# Substitutions in a helical minibinder against trafficking protein particle complex subunit 2-like protein

The starting design was a 63-residue minibinder that laid two helices against its target, trafficking protein particle complex subunit 2-like protein. All structures and binding effects described here were computed, not measured.

Target sequence: MAVCAAIIGKDNSSKFFVTLNPDEELHFQYKVLSSLDIIEDKLATGTKGGADTKELYLGMLLSLETYKIYGYVTNTKIKFVIVVDSTNVVLRDNEIRSMFRKIHSEFADIVSNPFYIPGEPIISKNFTTSMKNIMTGTV

Starting binder: SEEEIRRIEDIIRRYEEALAEAEEELRRRGGDSKYLRRWINNLRFMLDFRRRQLAEEKAELAN

The two are predicted to dock like this:
């Protein structure tokens, strides 16, 4: 399962963050921020998920001893980052892609809401619950 | 939901502590760190995010 998910705007400002491990929240924040440089490098060199620049999934950004960090960039340059616990569960690439597609669908739904102010943080209990369900595979 | 409020308050305190440490370190370096400024900006954003989240939880509890 993913233990952390973040949504980061085109301007690299954070729009949403959730973790299942609250004691490690600041550690995950630092790792997510560090991965932004890697995302920016991939976008600048045109190596976004391989030779085809149309793929949104960026693949693994960082591999740490107990965590792996994956990235995804929408056509509007919104960045999604997930942190996956890799000590006891091995997620396959298709499972990571599926998580990002579900996250993208939930993001699209909330930004289409007429009460959402574009560019603002996402502060919604329902959205947080949906994100946690995607992260744990309970959707 | 009183448990969730206490969790959010604790997270805010931890962010406040981290921000104070980062701002002190930036001062020591004479402001000369792009990465530390980015970290500080992120901590400030997360404080605002968590403070808004806390206000939402308190409003829900009051109903």
């Amino acid at each position: 399962m993913a233990v952390c998910a973040a949504i980061i705007g085109k301007d690299n400002s954070s729009k949403f963050f959730v973790t299942l491990n609250p004691d490690e929240e600041l550690h995950f924040q630092y790792k997510v921020l560090s991965s932004l440089d890697i995302i920016e490098d991939k976008l600048a060199t045109g190596t976004k998920g391989g030779a085809d620049t149309k793929e949104l999934y960026l693949g693994m950004l960082l591999s740490l001893e107990t965590y792996k960090i994956y990235g995804y960039v929408t056509n509007t340059k919104i960045k999604f980052v997930i942190v996956v616990d890799s000590t006891n569960v091995v997620l396959r690439d298709n499972e990571i892609r599926s998580m990002f597609r579900k996250i993208h669908s939930e993001f699209a739904d909330i930004v289409s809401n007429p009460f959402y102010i574009p560019g603002e943080p996402i502060i919604s209990k329902n959205f947080t619950t949906s994100m946690k369900n995607i992260m744990t595979g309970t959707v | 939901s009183e448990e969730e409020i206490r969790r959010i308050e604790d997270i805010i305190r931890r962010y406040e502590e981290a921000l104070a440490e980062a701002e002190e370190e930036l001062r020591r370096r004479g402001g000369d760190s792009k990465y530390l400024r980015r970290w500080i900006n992120n901590l400030r954003f997360m404080l605002d995010f968590r403070r808004r989240q806390l206000a939402e939880e308190k409003a829900e509890l009051a109903n």

On binder helix 1, I11, Y15 and A18 met the beginning of a target helix, around E25, L26 and Q29. Binder helix 2 covered more ground. Its R38, W39 and N42 lay along the same target helix, while F45, M46 and F49 spanned target S14, F16, F17 and P121. Toward the binder's C terminus, charged side chains paired with target E120 and K125.

Each variant was built on the best design so far, called the baseline, and compared with it.

## F49M

Binder F49, on helix 2, rested against target F16 and P121 and was changed to methionine. The variant's predicted grip on the target neither tightened nor loosened. M49 kept the P121 contact and gave up F16, suggesting that an aromatic ring was not essential here. The starting design remained the baseline.

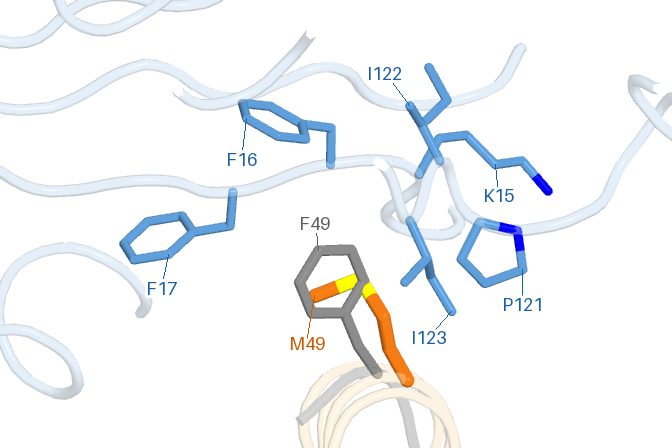
F49M near target F16, P121 and I123, with the old side chain in gray, the new one in orange and target residues in blue. In every panel, a dashed line is a polar contact in that particular model; the text goes by what most predictions agree on, which may be fewer bonds.

## F45D

Aspartate replaced F45 on helix 2, whose ring had lain against target loop residues S14 and P121. The result was predicted to be a far tighter binder, and it became the baseline.

D45 fitted against target S13 and S14 and hydrogen-bonded to the S14 backbone. Nearby, binder F49 traded target P121 for K15, R52 picked up P121, and Q53 reached I123. A carboxylate can accept a hydrogen bond from an exposed backbone NH, which a phenyl ring cannot do well. That probably suited this polar loop, though the neighboring rearrangements may also have contributed.

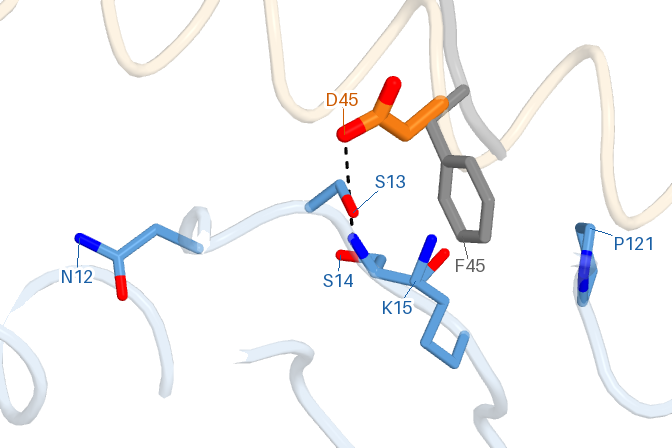
F45D beside target N12, S13, S14 and P121.

## R14G/Q53E

This variant changed R14 on helix 1, which formed a salt bridge with target D23, and Q53 on helix 2, which leaned on target I123. Predicted affinity was maintained, and neither substitution was kept.

G14 only grazed target L26, and E53 made little contact with I123. Binder W39 gained packing with target L26, while binder Y35 lost its contact with target Y30. The D23 bridge seemed dispensable, although opposing effects of the two substitutions could have cancelled.

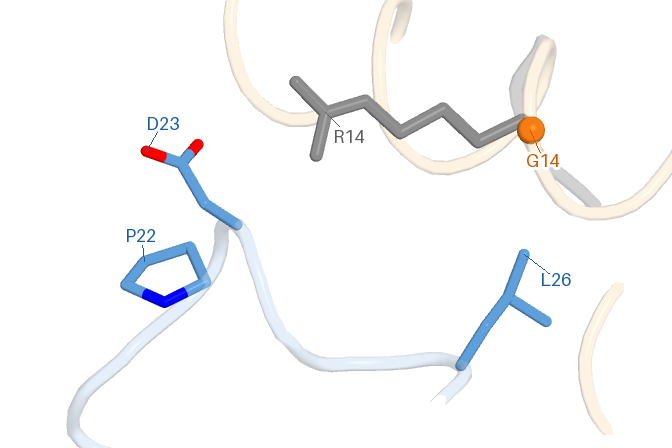
R14G with target P22, D23 and L26.

## R7I/Q53E

Here Q53E was paired with a substitution at R7 on helix 1. The arginine had only brushed target P22, while Q53 packed against target I123. As a result of the pair, predicted affinity was gained, and both substitutions entered the baseline.

I7 settled against P22, E53 kept only marginal contact with I123, and binder N42 lost its hydrogen bond to target S14. Nonpolar packing on the proline ring was a plausible source of the gain, but neither substitution was tested alone, so the credit belonged to the pair.

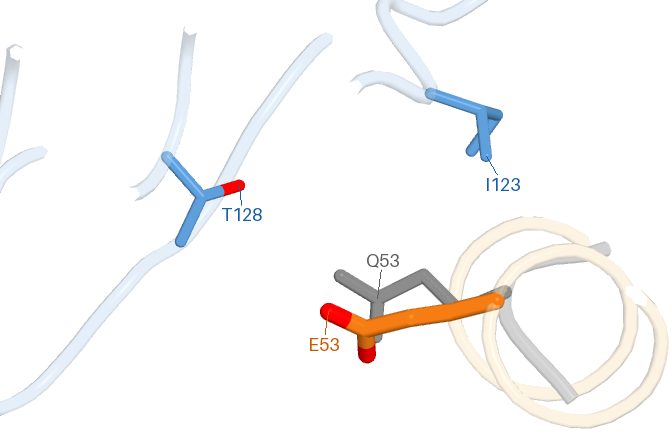
Q53E with target I123 and T128.

## F49I

Binder F49, which by now touched target F16 and I123, was changed to isoleucine. As far as modelled binding went, the substitution was beneficial, and it was carried forward.

I49 nestled against target K15, P121 and I123. Binder D45 and E53 gained packing with target S14 and I123 respectively, while I7 eased off target P22 and R52 off P121. A compact, branched side chain may have fitted this surface better than a ring. Flexible methionine had brought no gain, which hinted that shape mattered, although it was tried on an earlier baseline.

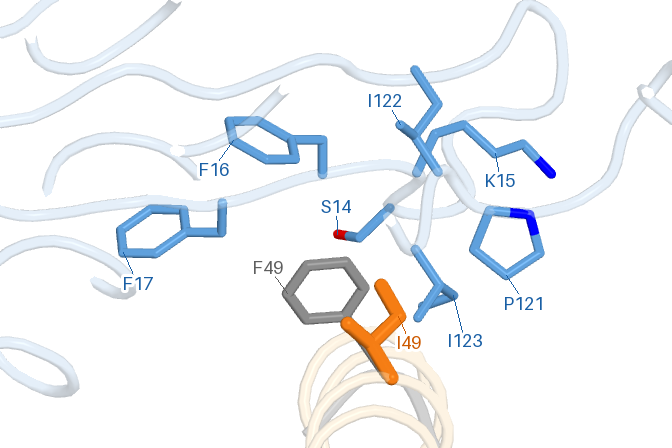
F49I among target K15, F16, P121 and I123.

## M46R

Arginine replaced M46, which sat in the middle of helix 2 against target F17 and Q29. Computed binding was greatly weakened relative to the baseline, so methionine stayed.

R46 still touched both residues and added packing and a hydrogen bond with target S14. Its neighbors lost contacts, however: D45 its packing with target S14, I49 its packing with K15, and R50 its hydrogen bond to the F17 backbone. The likely trouble was a larger, charged group pushed into a partly nonpolar site, one turn from the positive R50.

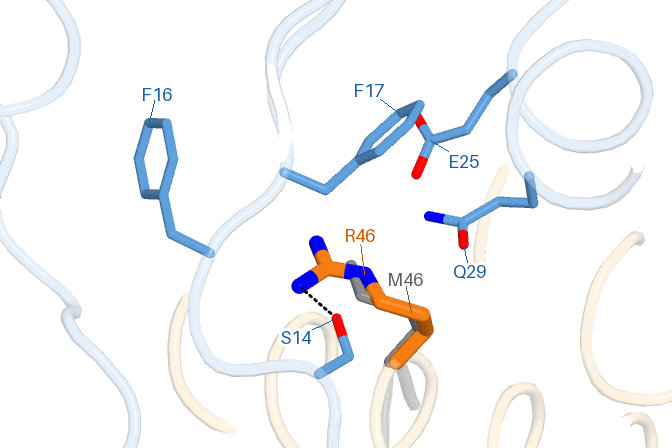
M46R with target S14, F17 and Q29.

## I11L

On helix 1, I11 lay against target E25 and was swapped for its isomer, leucine. The modelled grip stayed about the same, and so the baseline kept isoleucine. L11 packed against E25 too, while binder I7 gained contact with target P22 and R14 with L26. Either branching pattern appeared to serve here.

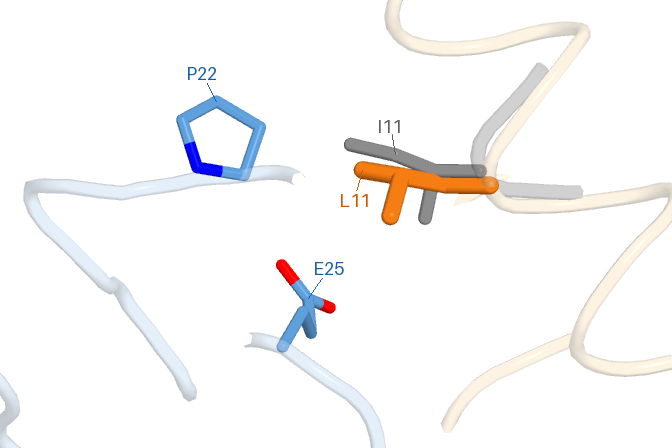
I11L beside target P22 and E25.

## I7D

Binder I7, only skimming target P22 in this baseline, was changed to aspartate. The resulting design was predicted to bind about as tightly as the baseline and was not adopted. D7 had no lasting contact with the target. Whatever isoleucine had contributed when it arrived with Q53E, it no longer seemed necessary.

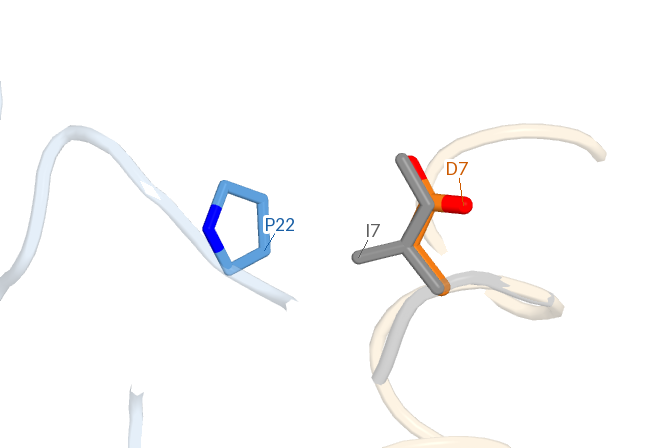
I7D near target P22.

## I11D/R14K

Two helix 1 residues changed together. I11 had packed against target E25, and R14 had hydrogen-bonded to the backbone of target P22 and D23 while also forming a salt bridge with D23. Predicted affinity worsened, and the pair was dropped.

D11 placed a negative charge close to E25. K14 preserved the salt bridge but not the backbone bonds, and binder R52 gained packing with target P121. Repulsion at position 11 was the likelier cause, since losing R14 had been tolerated in R14G/Q53E, but this variant did not separate the two effects.

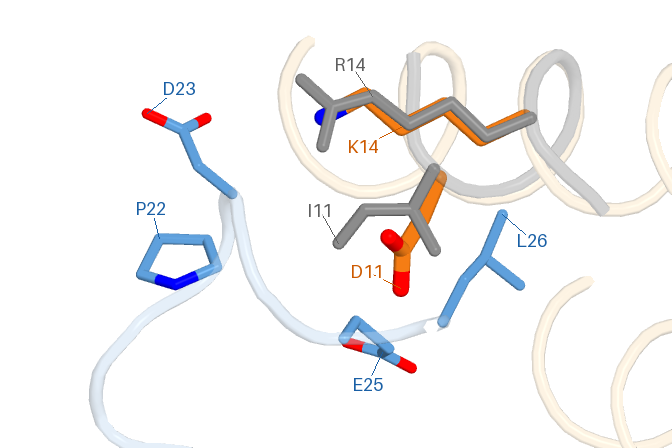
I11D and R14K with target P22, D23, E25 and L26.

## R52Q

Glutamine replaced R52 on helix 2, which formed a salt bridge with target E120 and lay against I123. Affinity was neither gained nor lost in the prediction, and the baseline kept arginine. Q52 held the I123 contact without the bridge. That ion pair probably added little, as often happens where water competes for the charges.

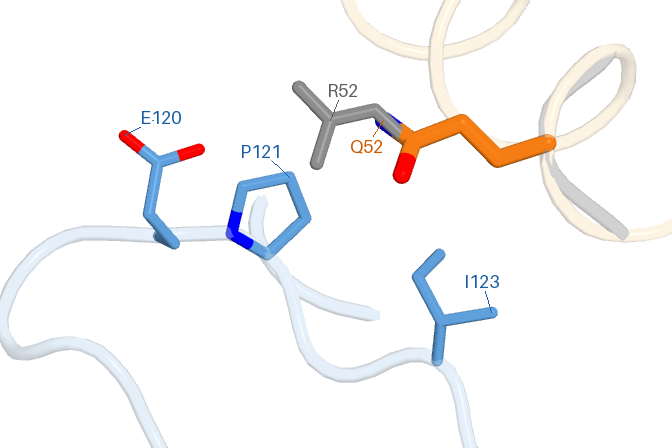
R52Q with target E120, P121 and I123.

## Y35H

Y35, early in binder helix 2, rested on Y30 and L33 of the target helix and was changed to histidine. For predicted binding, the substitution was neutral, and it was not kept. The smaller H35 ring scarcely reached Y30. Binder W39 also covered both target residues, which may have made the tyrosine's packing redundant.

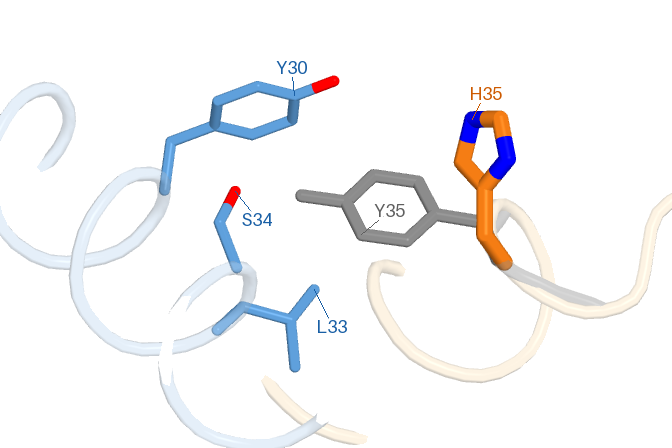
Y35H beside target Y30, L33 and S34.

## E4I

Near the binder's N terminus, E4 paired with target K125 and was replaced by isoleucine. Computed binding was essentially unchanged, so the baseline stood. I4 found no stable partner on the target. Binder E57 and E60 also bridged to K125, which could explain why this glutamate was not missed.

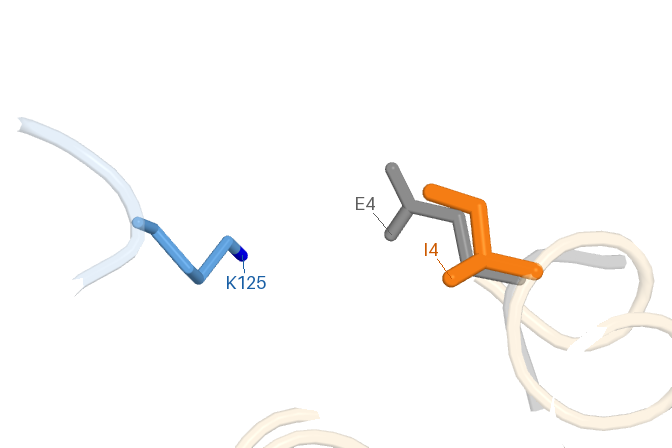
E4I near target K125.

## R38Q

R38 on helix 2, which formed salt bridges with target D37 and E40, became glutamine. The variant's expected grip was neither firmer nor looser, and arginine was retained. Q38 lost both bridges and made only glancing contact with target L33. As at position 52, the charge pairing apparently brought little net benefit.

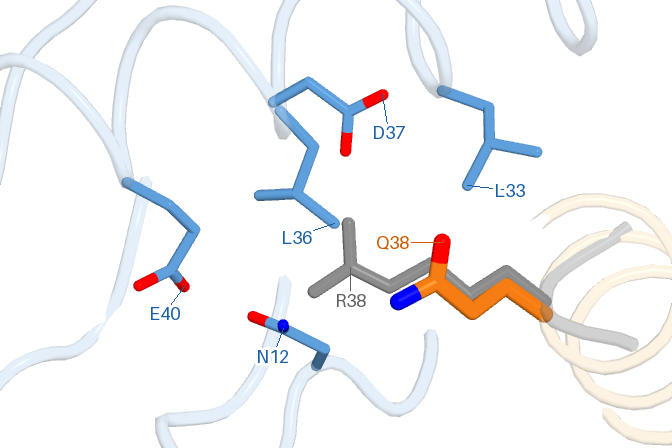
R38Q with target L33, D37 and E40.

## R52K

This substitution put lysine in place of binder R52, the partner of target E120 and I123. The variant was modelled as about as tight a binder as the baseline and was not carried forward. K52 packed against I123 but, despite its charge, did not bridge to E120. Binder I7 also regained target P22. Together with R52Q, this suggested that several long polar side chains could fill the position.

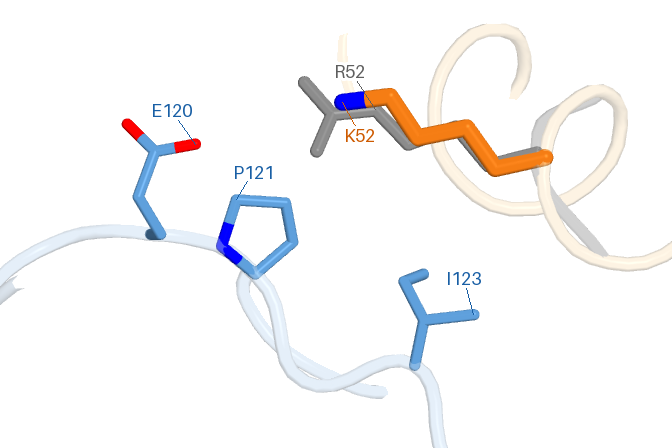
R52K beside target E120, P121 and I123.

## R14S/E56G

One side chain on each binder helix was cut back. R14 had held the backbone of target P22 and D23 and the D23 carboxylate, whereas E56 had hardly reached target I123. Predicted affinity held steady, and the baseline did not change.

S14 just brushed target L26, and G56 made no persistent contact. Binder I49 and E53 both lost packing with I123, while I7 gained target P22 and W39 gained L26. These shifts may have offset each other, but R14 again appeared replaceable.

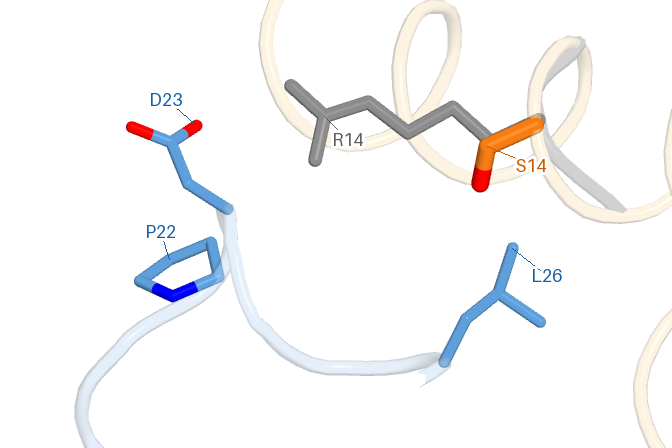
R14S with target P22, D23 and L26.

## R50F

Phenylalanine replaced R50 on helix 2, which hydrogen-bonded to the backbone of target F17 and formed a salt bridge with target E25. A great deal of predicted affinity was lost as a result, and arginine stayed.

F50 could make neither interaction and only grazed E25. Binder R14 also lost its backbone bond and salt bridge with target D23, and Y35 came away from target L33. R50 probably acted as an anchor, engaging a target strand and helix at once and helping to position the rest of the binder.

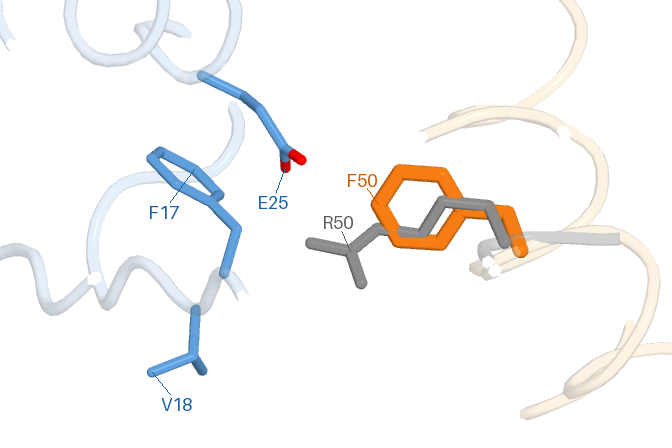
R50F with target F17, V18 and E25.

## The final design: R7I/F45D/F49I/Q53E

The best design was the baseline established by F49I. It was predicted to bind far better than the starting design, and its interface was modelled with confidence.

Final binder: SEEEIRIIEDIIRRYEEALAEAEEELRRRGGDSKYLRRWINNLRDMLDIRRRELAEEKAELAN

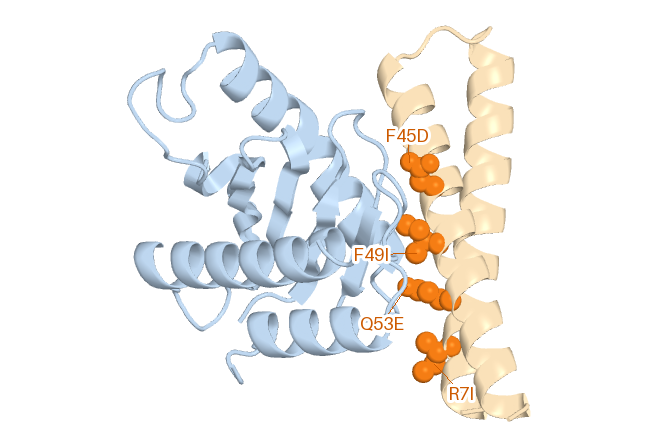
The whole final complex, with the target in pale blue, the binder in pale orange and the side chains changed by R7I/F45D/F49I/Q53E as orange spheres.

## What this target wants from a binder

The predictions put most weight on the middle of binder helix 2. They favored aspartate at 45 to meet the target S14 backbone, uncharged methionine at 46 against target F17 and Q29, compact isoleucine at 49 against target K15, P121 and I123, and arginine at 50 to link the target F17 backbone with E25. On helix 1, isoleucine or leucine at 11 suited the spot beside target E25. Binder Y15, W39 and N42 contacted target Q29 in both the starting and final designs but were never varied, so their importance remained untested.

Binder positions 4, 7, 14, 35, 38, 52 and 56 each accepted a substitution with little predicted effect, in several cases despite a lost salt bridge. The predictions argued against arginine at 46, phenylalanine at 45 or 50 and, less certainly, a negative charge at 11. Overall, they favored a snug nonpolar center flanked by side chains that hydrogen-bond to the target's backbone.